Side-chain preferences of a nanobody directed at a DUF7878 domain

The target is a DUF7878 domain-containing protein from a Chloroflexota bacterium: MISIDFRDARIDGRRPTERHEVLLRIVARLVVTDDGTELFAESEFPIVELAQHLWRWLRVGAVNNSGFTYKSMESEQEDLLWFARESDGWSIGSADRKIAAGVRLEEIRTASERFVDRVSVEIPGSLGVPVRDVIVGS

The starting binder is a nanobody of 117 residues: QVQLVESGGGLVQSGDSLRLSCTASGRIFSLSAVGWYRQAPGKRRELVADIYNNGNTEYADSVKGRFTISRDNTKDTVYLQMNSLKPEDTAVYYCNAVELPPFRLYWGKGTQVTVSS

In silico complex, binder last:
Amino acid sequence: MISIDFRDARIDGRRPTERHEVLLRIVARLVVTDDGTELFAESEFPIVELAQHLWRWLRVGAVNNSGFTYKSMESEQEDLLWFARESDGWSIGSADRKIAAGVRLEEIRTASERFVDRVSVEIPGSLGVPVRDVIVGS
Amino acid sequence: QVQLVESGGGLVQSGDSLRLSCTASGRIFSLSAVGWYRQAPGKRRELVADIYNNGNTEYADSVKGRFTISRDNTKDTVYLQMNSLKPEDTAVYYCNAVELPPFRLYWGKGTQVTVSS
């Protein structure tokens, strides 16, 4: 089972007070696993911004079987995480690297839902930063 | 579990108005976002309007100025007022709601809106 997870979440720099700061200054080690085997890890990952992008995709994009692409508003040169529909399933990748292939969309949806849930609960609990309105906002 | 029931769809002429209602089987104020989506035959489902728990709203560009979303928490109901309807507004309209946390996504069964020229 694919899992999208994070470890060692922290505030990067000064405590955020504005929406864009909440999106960008809460960073962690992002980890993608398959049945506990680590396939990908990236430090300093903006997990609140990722959660916002995943939330929007889960609501409409996944329903439409559309792909997912996350670029940080501070780094438009690379797709930091993407999901792509292929002839024999779905792929997960980052930039030009394919992390996993032949994945069922339901696994990616479940992993994404759990990630959004963890960010929405654990970041306010551990760092004292409200994030839910930032994730679920216009 | 929350169930969403849409009503108010029908056949109308271009320029007419309709009001859609989406009634939740539970407390609608506990939902993070409630909104309307539409799907025409052979097309992808698309956002029409959202209302968030903080009262903010979002509209598709194609409906701005013509459609208004509103919420009545005492009736657990969200409304979509659709004015100046056009044939291109013809679609099945779905109510959608999101909880967070935990993440949960709810869809209604949809109500047909048909706008004839």

The site is mostly helical. On the target, Trp55, Val116 and Val136 offer a hydrophobic surface, accompanied by the basic Arg56, Arg59 and Arg132. The binder's CDR3 covers the hydrophobic part, its CDR2 supplies acidic partners for Arg56 and Arg59, and its framework meets the target between Arg59 and Ser66. Numbering is sequential along each chain and follows no antibody scheme. All structures and outcomes here are computed predictions, and none comes from an assay. Each trial modifies the current lead, the best design so far.

The first trial mutates leucine 100 to isoleucine in CDR3, and predicted affinity is essentially flat. The leucine rests against target Val116, Ser120 and Val136, whereas isoleucine keeps only Val136. A similarly sized aliphatic group apparently suffices, but the starting design remains the current lead.

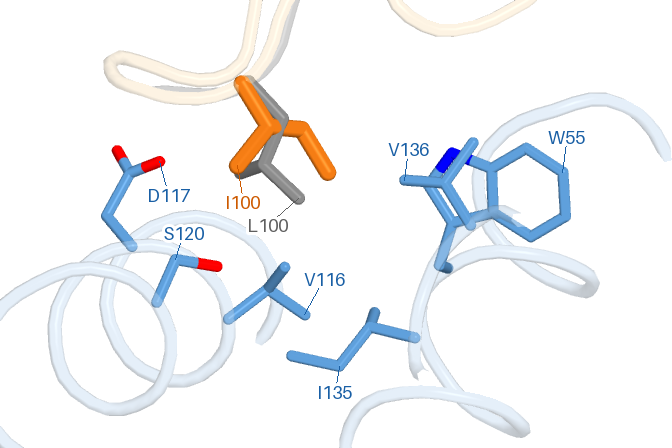
Leucine 100 to isoleucine, with the old side chain gray, the new one orange, and target residues including Val116, Ser120 and Val136 blue. Only one of the repeated predictions is pictured each time, with dashes for its possible hydrogen bonds; only those that persist from model to model count as bonds in the text.

Consider next valine 34 to glutamine in CDR1, with valine 98 to lysine and proline 102 to alanine in CDR3. Relative to the current lead, predicted affinity is greatly lowered. The binder cannot be placed reliably, so its new contacts are unknown. Its Val98 normally lies against target Trp55 and Arg59, where a positive charge is plausibly unwelcome, although the lysine is not tested alone.

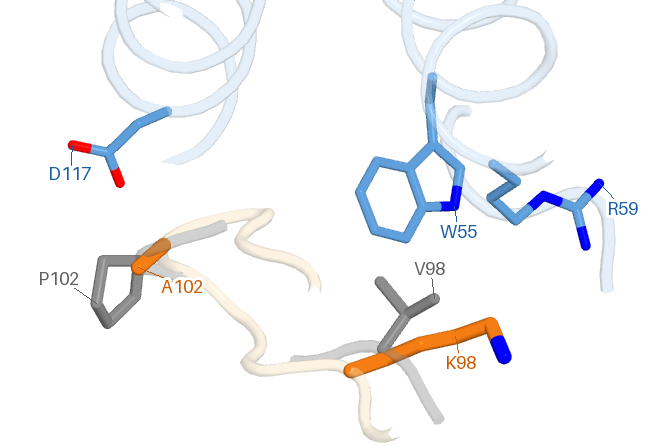
Valine 98 to lysine and proline 102 to alanine, with target Trp55, Arg59 and Asp117.

Mutate leucine 100 to glycine, and the result is a decline in predicted binding. Glycine has no side chain to cover target Val116, Ser120 and Val136. Binder Phe103 takes over that surface but leaves target Leu58 and Glu113, suggesting that one gap is filled by opening another.

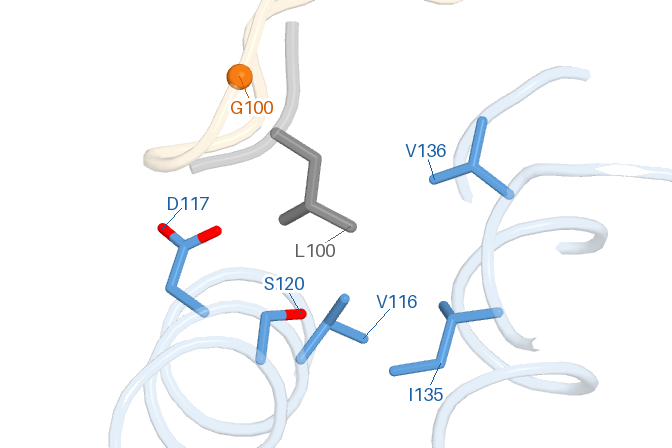
Leucine 100 to glycine, with target Val116, Ser120 and Val136.

Engineered into the current lead, alanine 33 to tryptophan in CDR1, with aspartate 50 to threonine and tyrosine 52 to asparagine in CDR2, greatly loosens predicted binding. No dependable model of the complex emerges. The mutations remove the charge paired with target Arg59 and the ring lying along target Val136 to Ser138, while adding bulk nearby. Any of these could contribute.

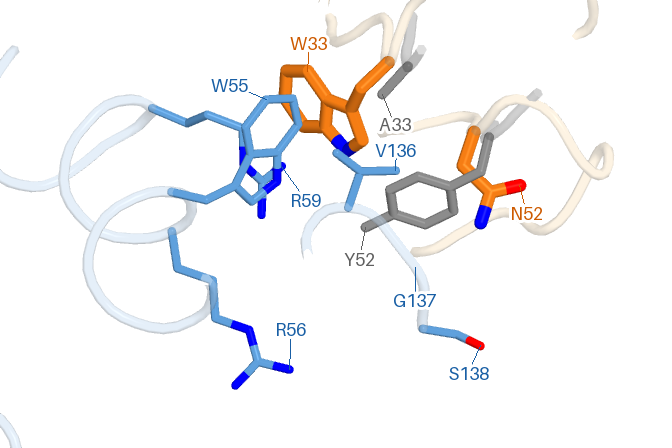
Tyrosine 52 to asparagine and alanine 33 to tryptophan, with target Arg59, Val136, Gly137 and Ser138.

With aspartate 50 to leucine, valine 98 to isoleucine and leucine 105 to tyrosine in place, the binder is predicted to underperform the current lead. Its Leu50 touches target Arg59 but cannot form a salt bridge, and Tyr105 in CDR3 leaves that arginine, only grazing target Leu58 and Glu113. Binder Ile98 keeps the valine's partners. Poorer accommodation of Arg59 is a likely shared cause.

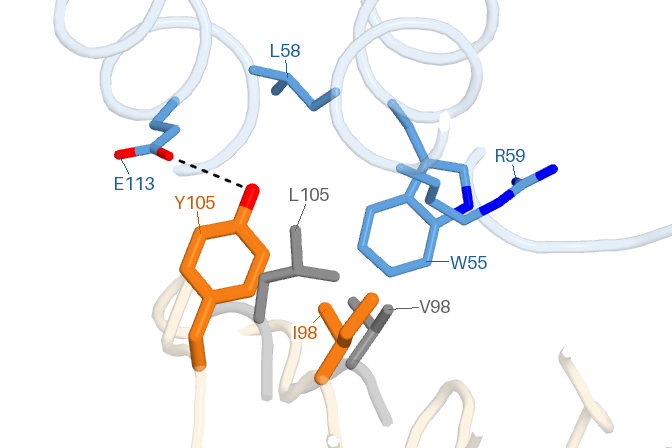
Valine 98 to isoleucine and leucine 105 to tyrosine, with target Trp55, Leu58, Arg59 and Glu113.

As a variant of the current lead, the combination of valine 34 to methionine, tyrosine 52 to asparagine and leucine 100 to isoleucine is a weaker predicted binder. Its Met34 has no stable partner, Asn52 merely brushes target Ser138, and Ile100 shifts to target Trp55. Since the isoleucine alone is tolerated, suspicion falls on the other mutations, particularly the lost ring.

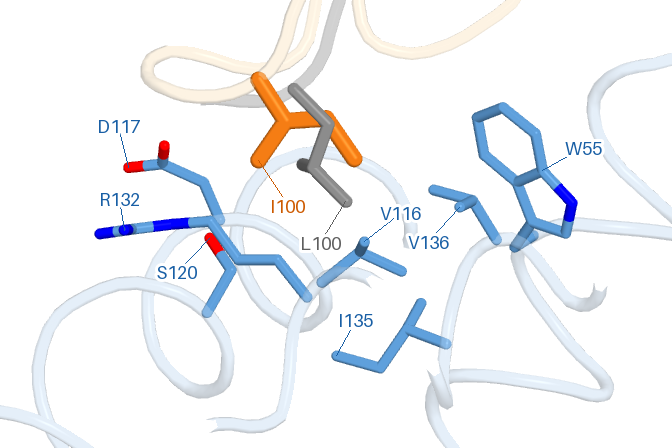
Leucine 100 to isoleucine, with target Trp55, Val116 and Val136.

For glutamate 58 to histidine in CDR2, predicted affinity is down. The glutamate forms a salt bridge with target Arg56, whereas histidine settles against target Ser138. A mostly neutral ring is probably a poor substitute for a complementary charge.

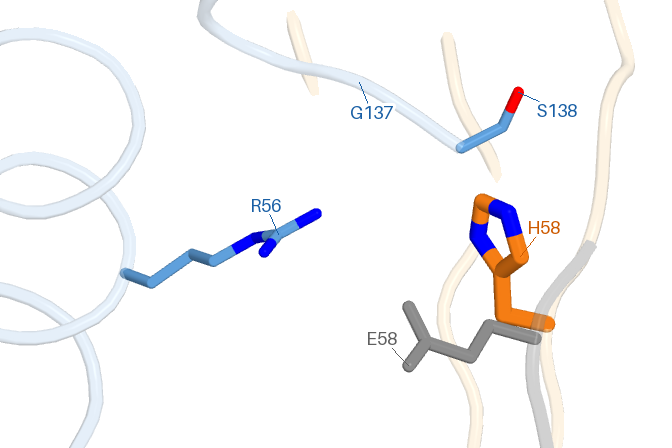
Glutamate 58 to histidine, with target Arg56, Gly137 and Ser138.

Consider asparagine 96 to tyrosine, leucine 100 to phenylalanine and leucine 105 to histidine, all in CDR3. Predicted affinity is lowered relative to the current lead. Binder Phe100 adds contact with target Trp55 and Arg132, and binder His105 trades target Arg59 for a hydrogen bond to Glu113. However, binder Tyr96 loses the asparagine's hydrogen bond to Arg59. The gains may not repay the disturbance around this arginine, though no single mutation can be blamed.

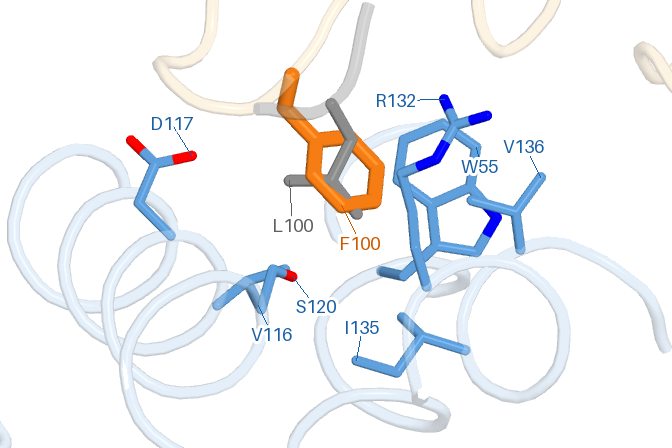
Leucine 100 to phenylalanine, with target Trp55, Val116, Arg132 and Val136.

Introduce glutamate 99 to arginine in CDR3, and the result is a large improvement in predicted binding. Neither side chain holds a steady contact with the target, and the only addition is binder Tyr52 meeting target Trp55. The contacts do not explain so large a gain; altered loop conformation or longer-range electrostatics might. This variant becomes the current lead.

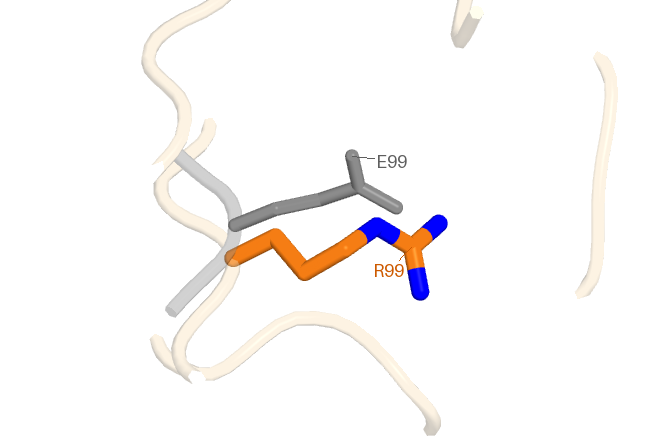
Glutamate 99 to arginine, with no target residue near enough to be drawn.

Engineered into this new lead, valine 98 to alanine tightens predicted binding. Alanine still touches target Trp55 and Arg59 but no longer reaches Val136. Binder Leu100 gains contact with Trp55, while framework Tyr37 gives up its hydrogen bond to Arg59. The smaller side chain may let CDR3 seat more comfortably. Ala98 is carried forward alongside Arg99.

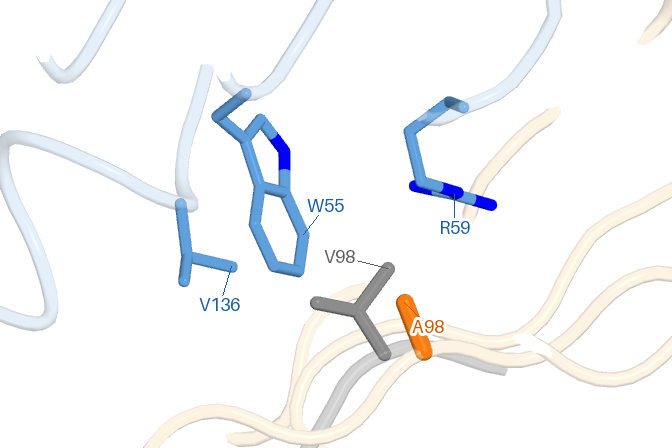
Valine 98 to alanine, with target Trp55, Arg59 and Val136.

With leucine 100 to tyrosine in place, the binder falls far short of the current lead in predicted affinity. Tyrosine retains most of the leucine's partners and adds hydrogen bonds to target Ser120 and the Val116 backbone, although binder Pro101 leaves target Val121. These contacts hardly explain the size of the loss. A bulky ring with a polar tip may be costly to bury here.

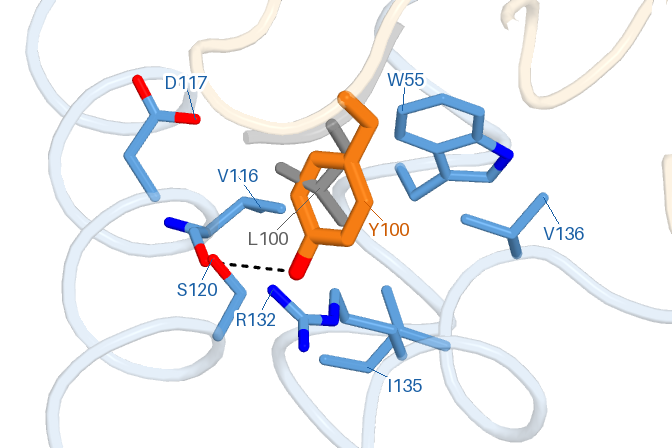
Leucine 100 to tyrosine, with target Trp55, Val116, Ser120 and Arg132.

As a variant of the current lead, leucine 105 to isoleucine is predicted to bind more weakly. Both isomers lie against target Arg59 and no contact changes elsewhere, so the cause is not evident. Branching closer to the backbone may suit this position less well.

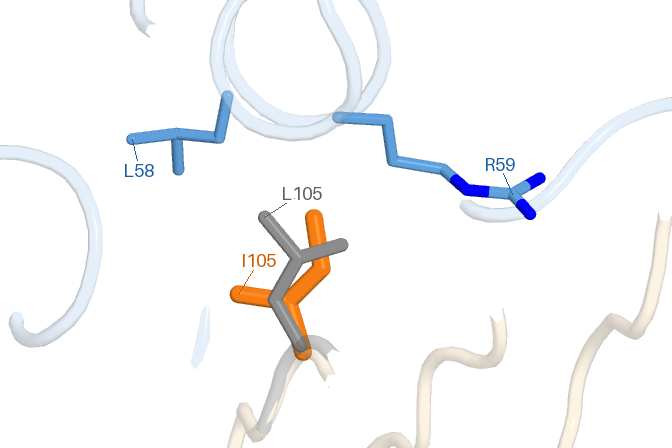
Leucine 105 to isoleucine, with target Leu58 and Arg59.

For tyrosine 52 to asparagine on its own, predicted affinity is sharply down. The tyrosine spreads across target Val136, Gly137 and Ser138, whereas asparagine scarcely reaches Val136 and Gly137. This end of the target chain seems to favor a broad aromatic face, which may partly account for the earlier losses in combinations containing this mutation.

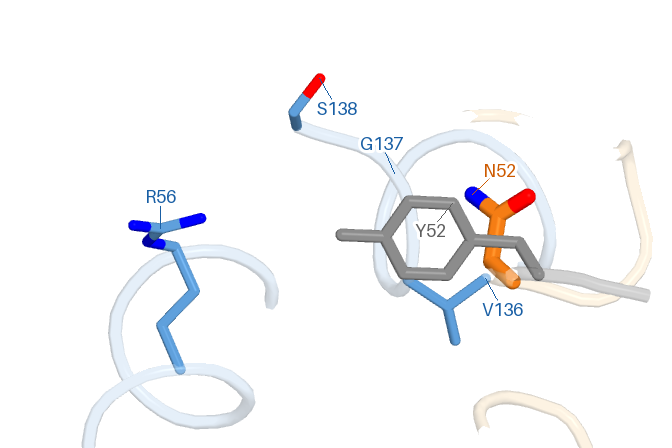
Tyrosine 52 to asparagine, with target Val136, Gly137 and Ser138.

Consider serine 32 to aspartate in CDR1, together with asparagine 96 to glutamine and leucine 100 to isoleucine. Relative to the current lead, predicted affinity is raised. Binder Asp32 keeps contact with target Val136 and adds a salt bridge to Arg132, which also hydrogen bonds to the backbone of binder Ile100. The longer Gln96 retains the hydrogen bond to target Arg59 and reaches its backbone too. Better pairing with these arginines plausibly explains the gain, but the credit cannot be divided. All three mutations enter the current lead.

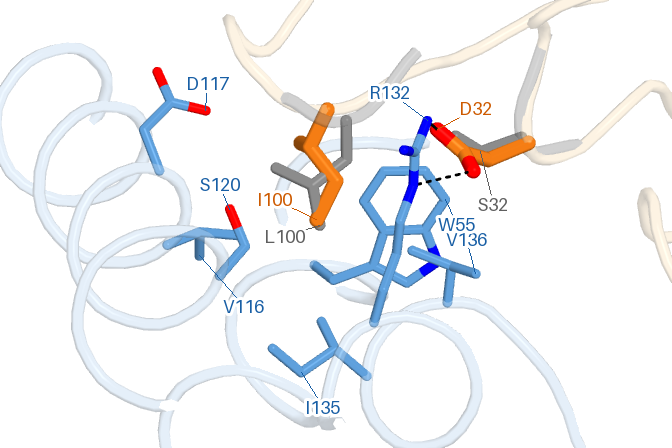
Leucine 100 to isoleucine and serine 32 to aspartate, with target Trp55, Val116, Arg132 and Val136.

Introduce arginine 99 to glutamine, and there is no appreciable shift in predicted binding. Each side chain only skims target Trp55. Because a neutral residue serves about as well, the earlier gain here probably owes more to removing glutamate than to adding positive charge. The current lead keeps Arg99.

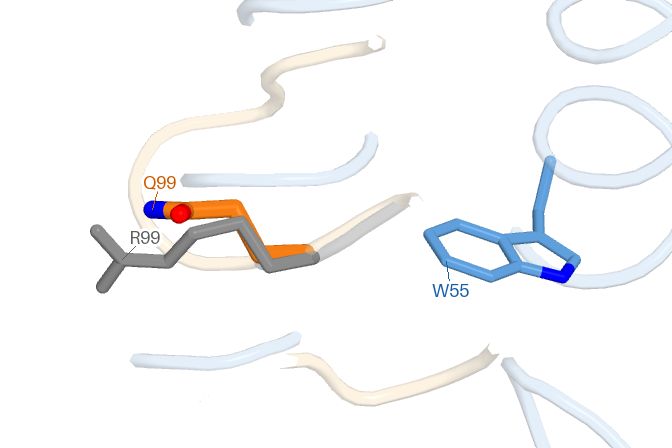
Arginine 99 to glutamine, with target Trp55.

Engineered into CDR3 of the current lead, phenylalanine 103 to lysine greatly loosens predicted binding. The phenylalanine nestles against target Trp55, Leu58 and Glu113, with its backbone hydrogen bonded to Asp117. Lysine retains only a glancing contact with Glu113. The nearby acidic groups apparently cannot compensate for lost aromatic packing.

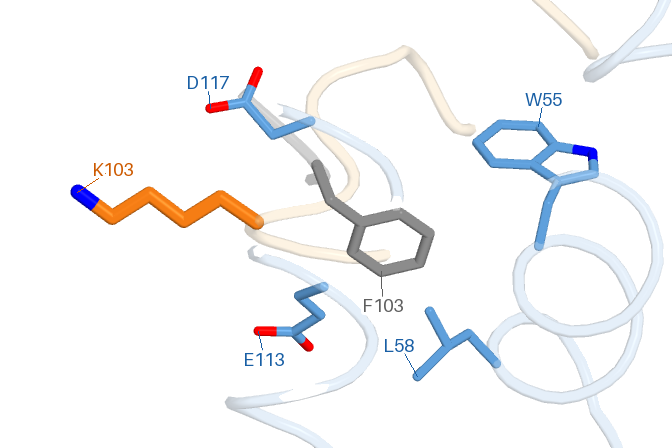
Phenylalanine 103 to lysine, with target Trp55, Leu58, Glu113 and Asp117.

With proline 101 to tryptophan in CDR3, the binder is predicted to underperform the current lead. Tryptophan keeps contact with target Val121 and adds Asp117, but the backbone of binder Ile100 loses its hydrogen bond to target Arg132. Proline's rigidity may matter more than the added surface.

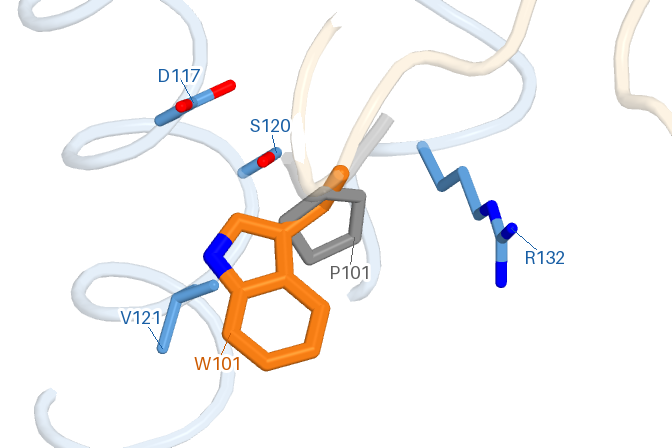
Proline 101 to tryptophan, with target Asp117, Val121 and Arg132.

The best design overall carries Asp32, Gln96, Ala98, Arg99 and Ile100. Its interface is confidently modelled, and it is predicted to bind far better than the starting nanobody.

Its sequence is: QVQLVESGGGLVQSGDSLRLSCTASGRIFSLDAVGWYRQAPGKRRELVADIYNNGNTEYADSVKGRFTISRDNTKDTVYLQMNSLKPEDTAVYYCQAARIPPFRLYWGKGTQVTVSS

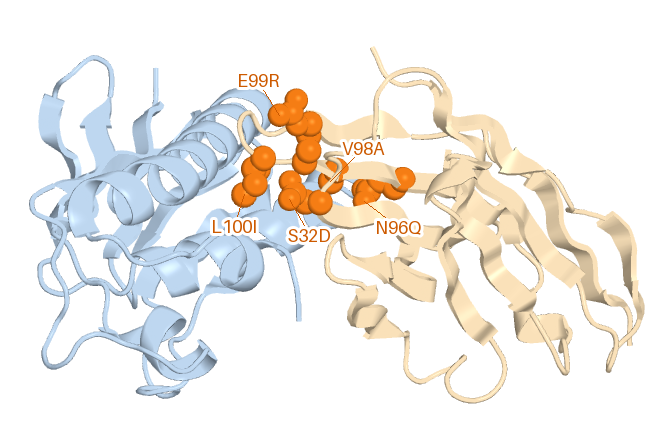
The whole final complex, with the target pale blue, the binder pale orange, and side chains that differ from the start as orange spheres.

The predictions favor a binder that pairs the target's arginines with acidic or polar groups. Binder Asp50 and Gln96 engage target Arg59, binder Glu58 meets target Arg56, and binder Asp32 meets target Arg132, although only position 58 is tested in isolation. On the hydrophobic surface they favor a binder with a small residue at 98, leucine or isoleucine at 100, proline at 101, leucine at 105 and, especially, aromatic rings at 52 and 103. Framework Tyr37, Arg44, Arg45 and Trp107 complete the interface but are never varied.

The predictions disfavor glutamate at binder position 99, glycine or tyrosine at 100, asparagine at 52, lysine at 103, and removal of the acidic partners of the target's arginines. Larger side chains repeatedly add contacts while predicted affinity falls, so this site appears to reward matched size and charge more than added bulk.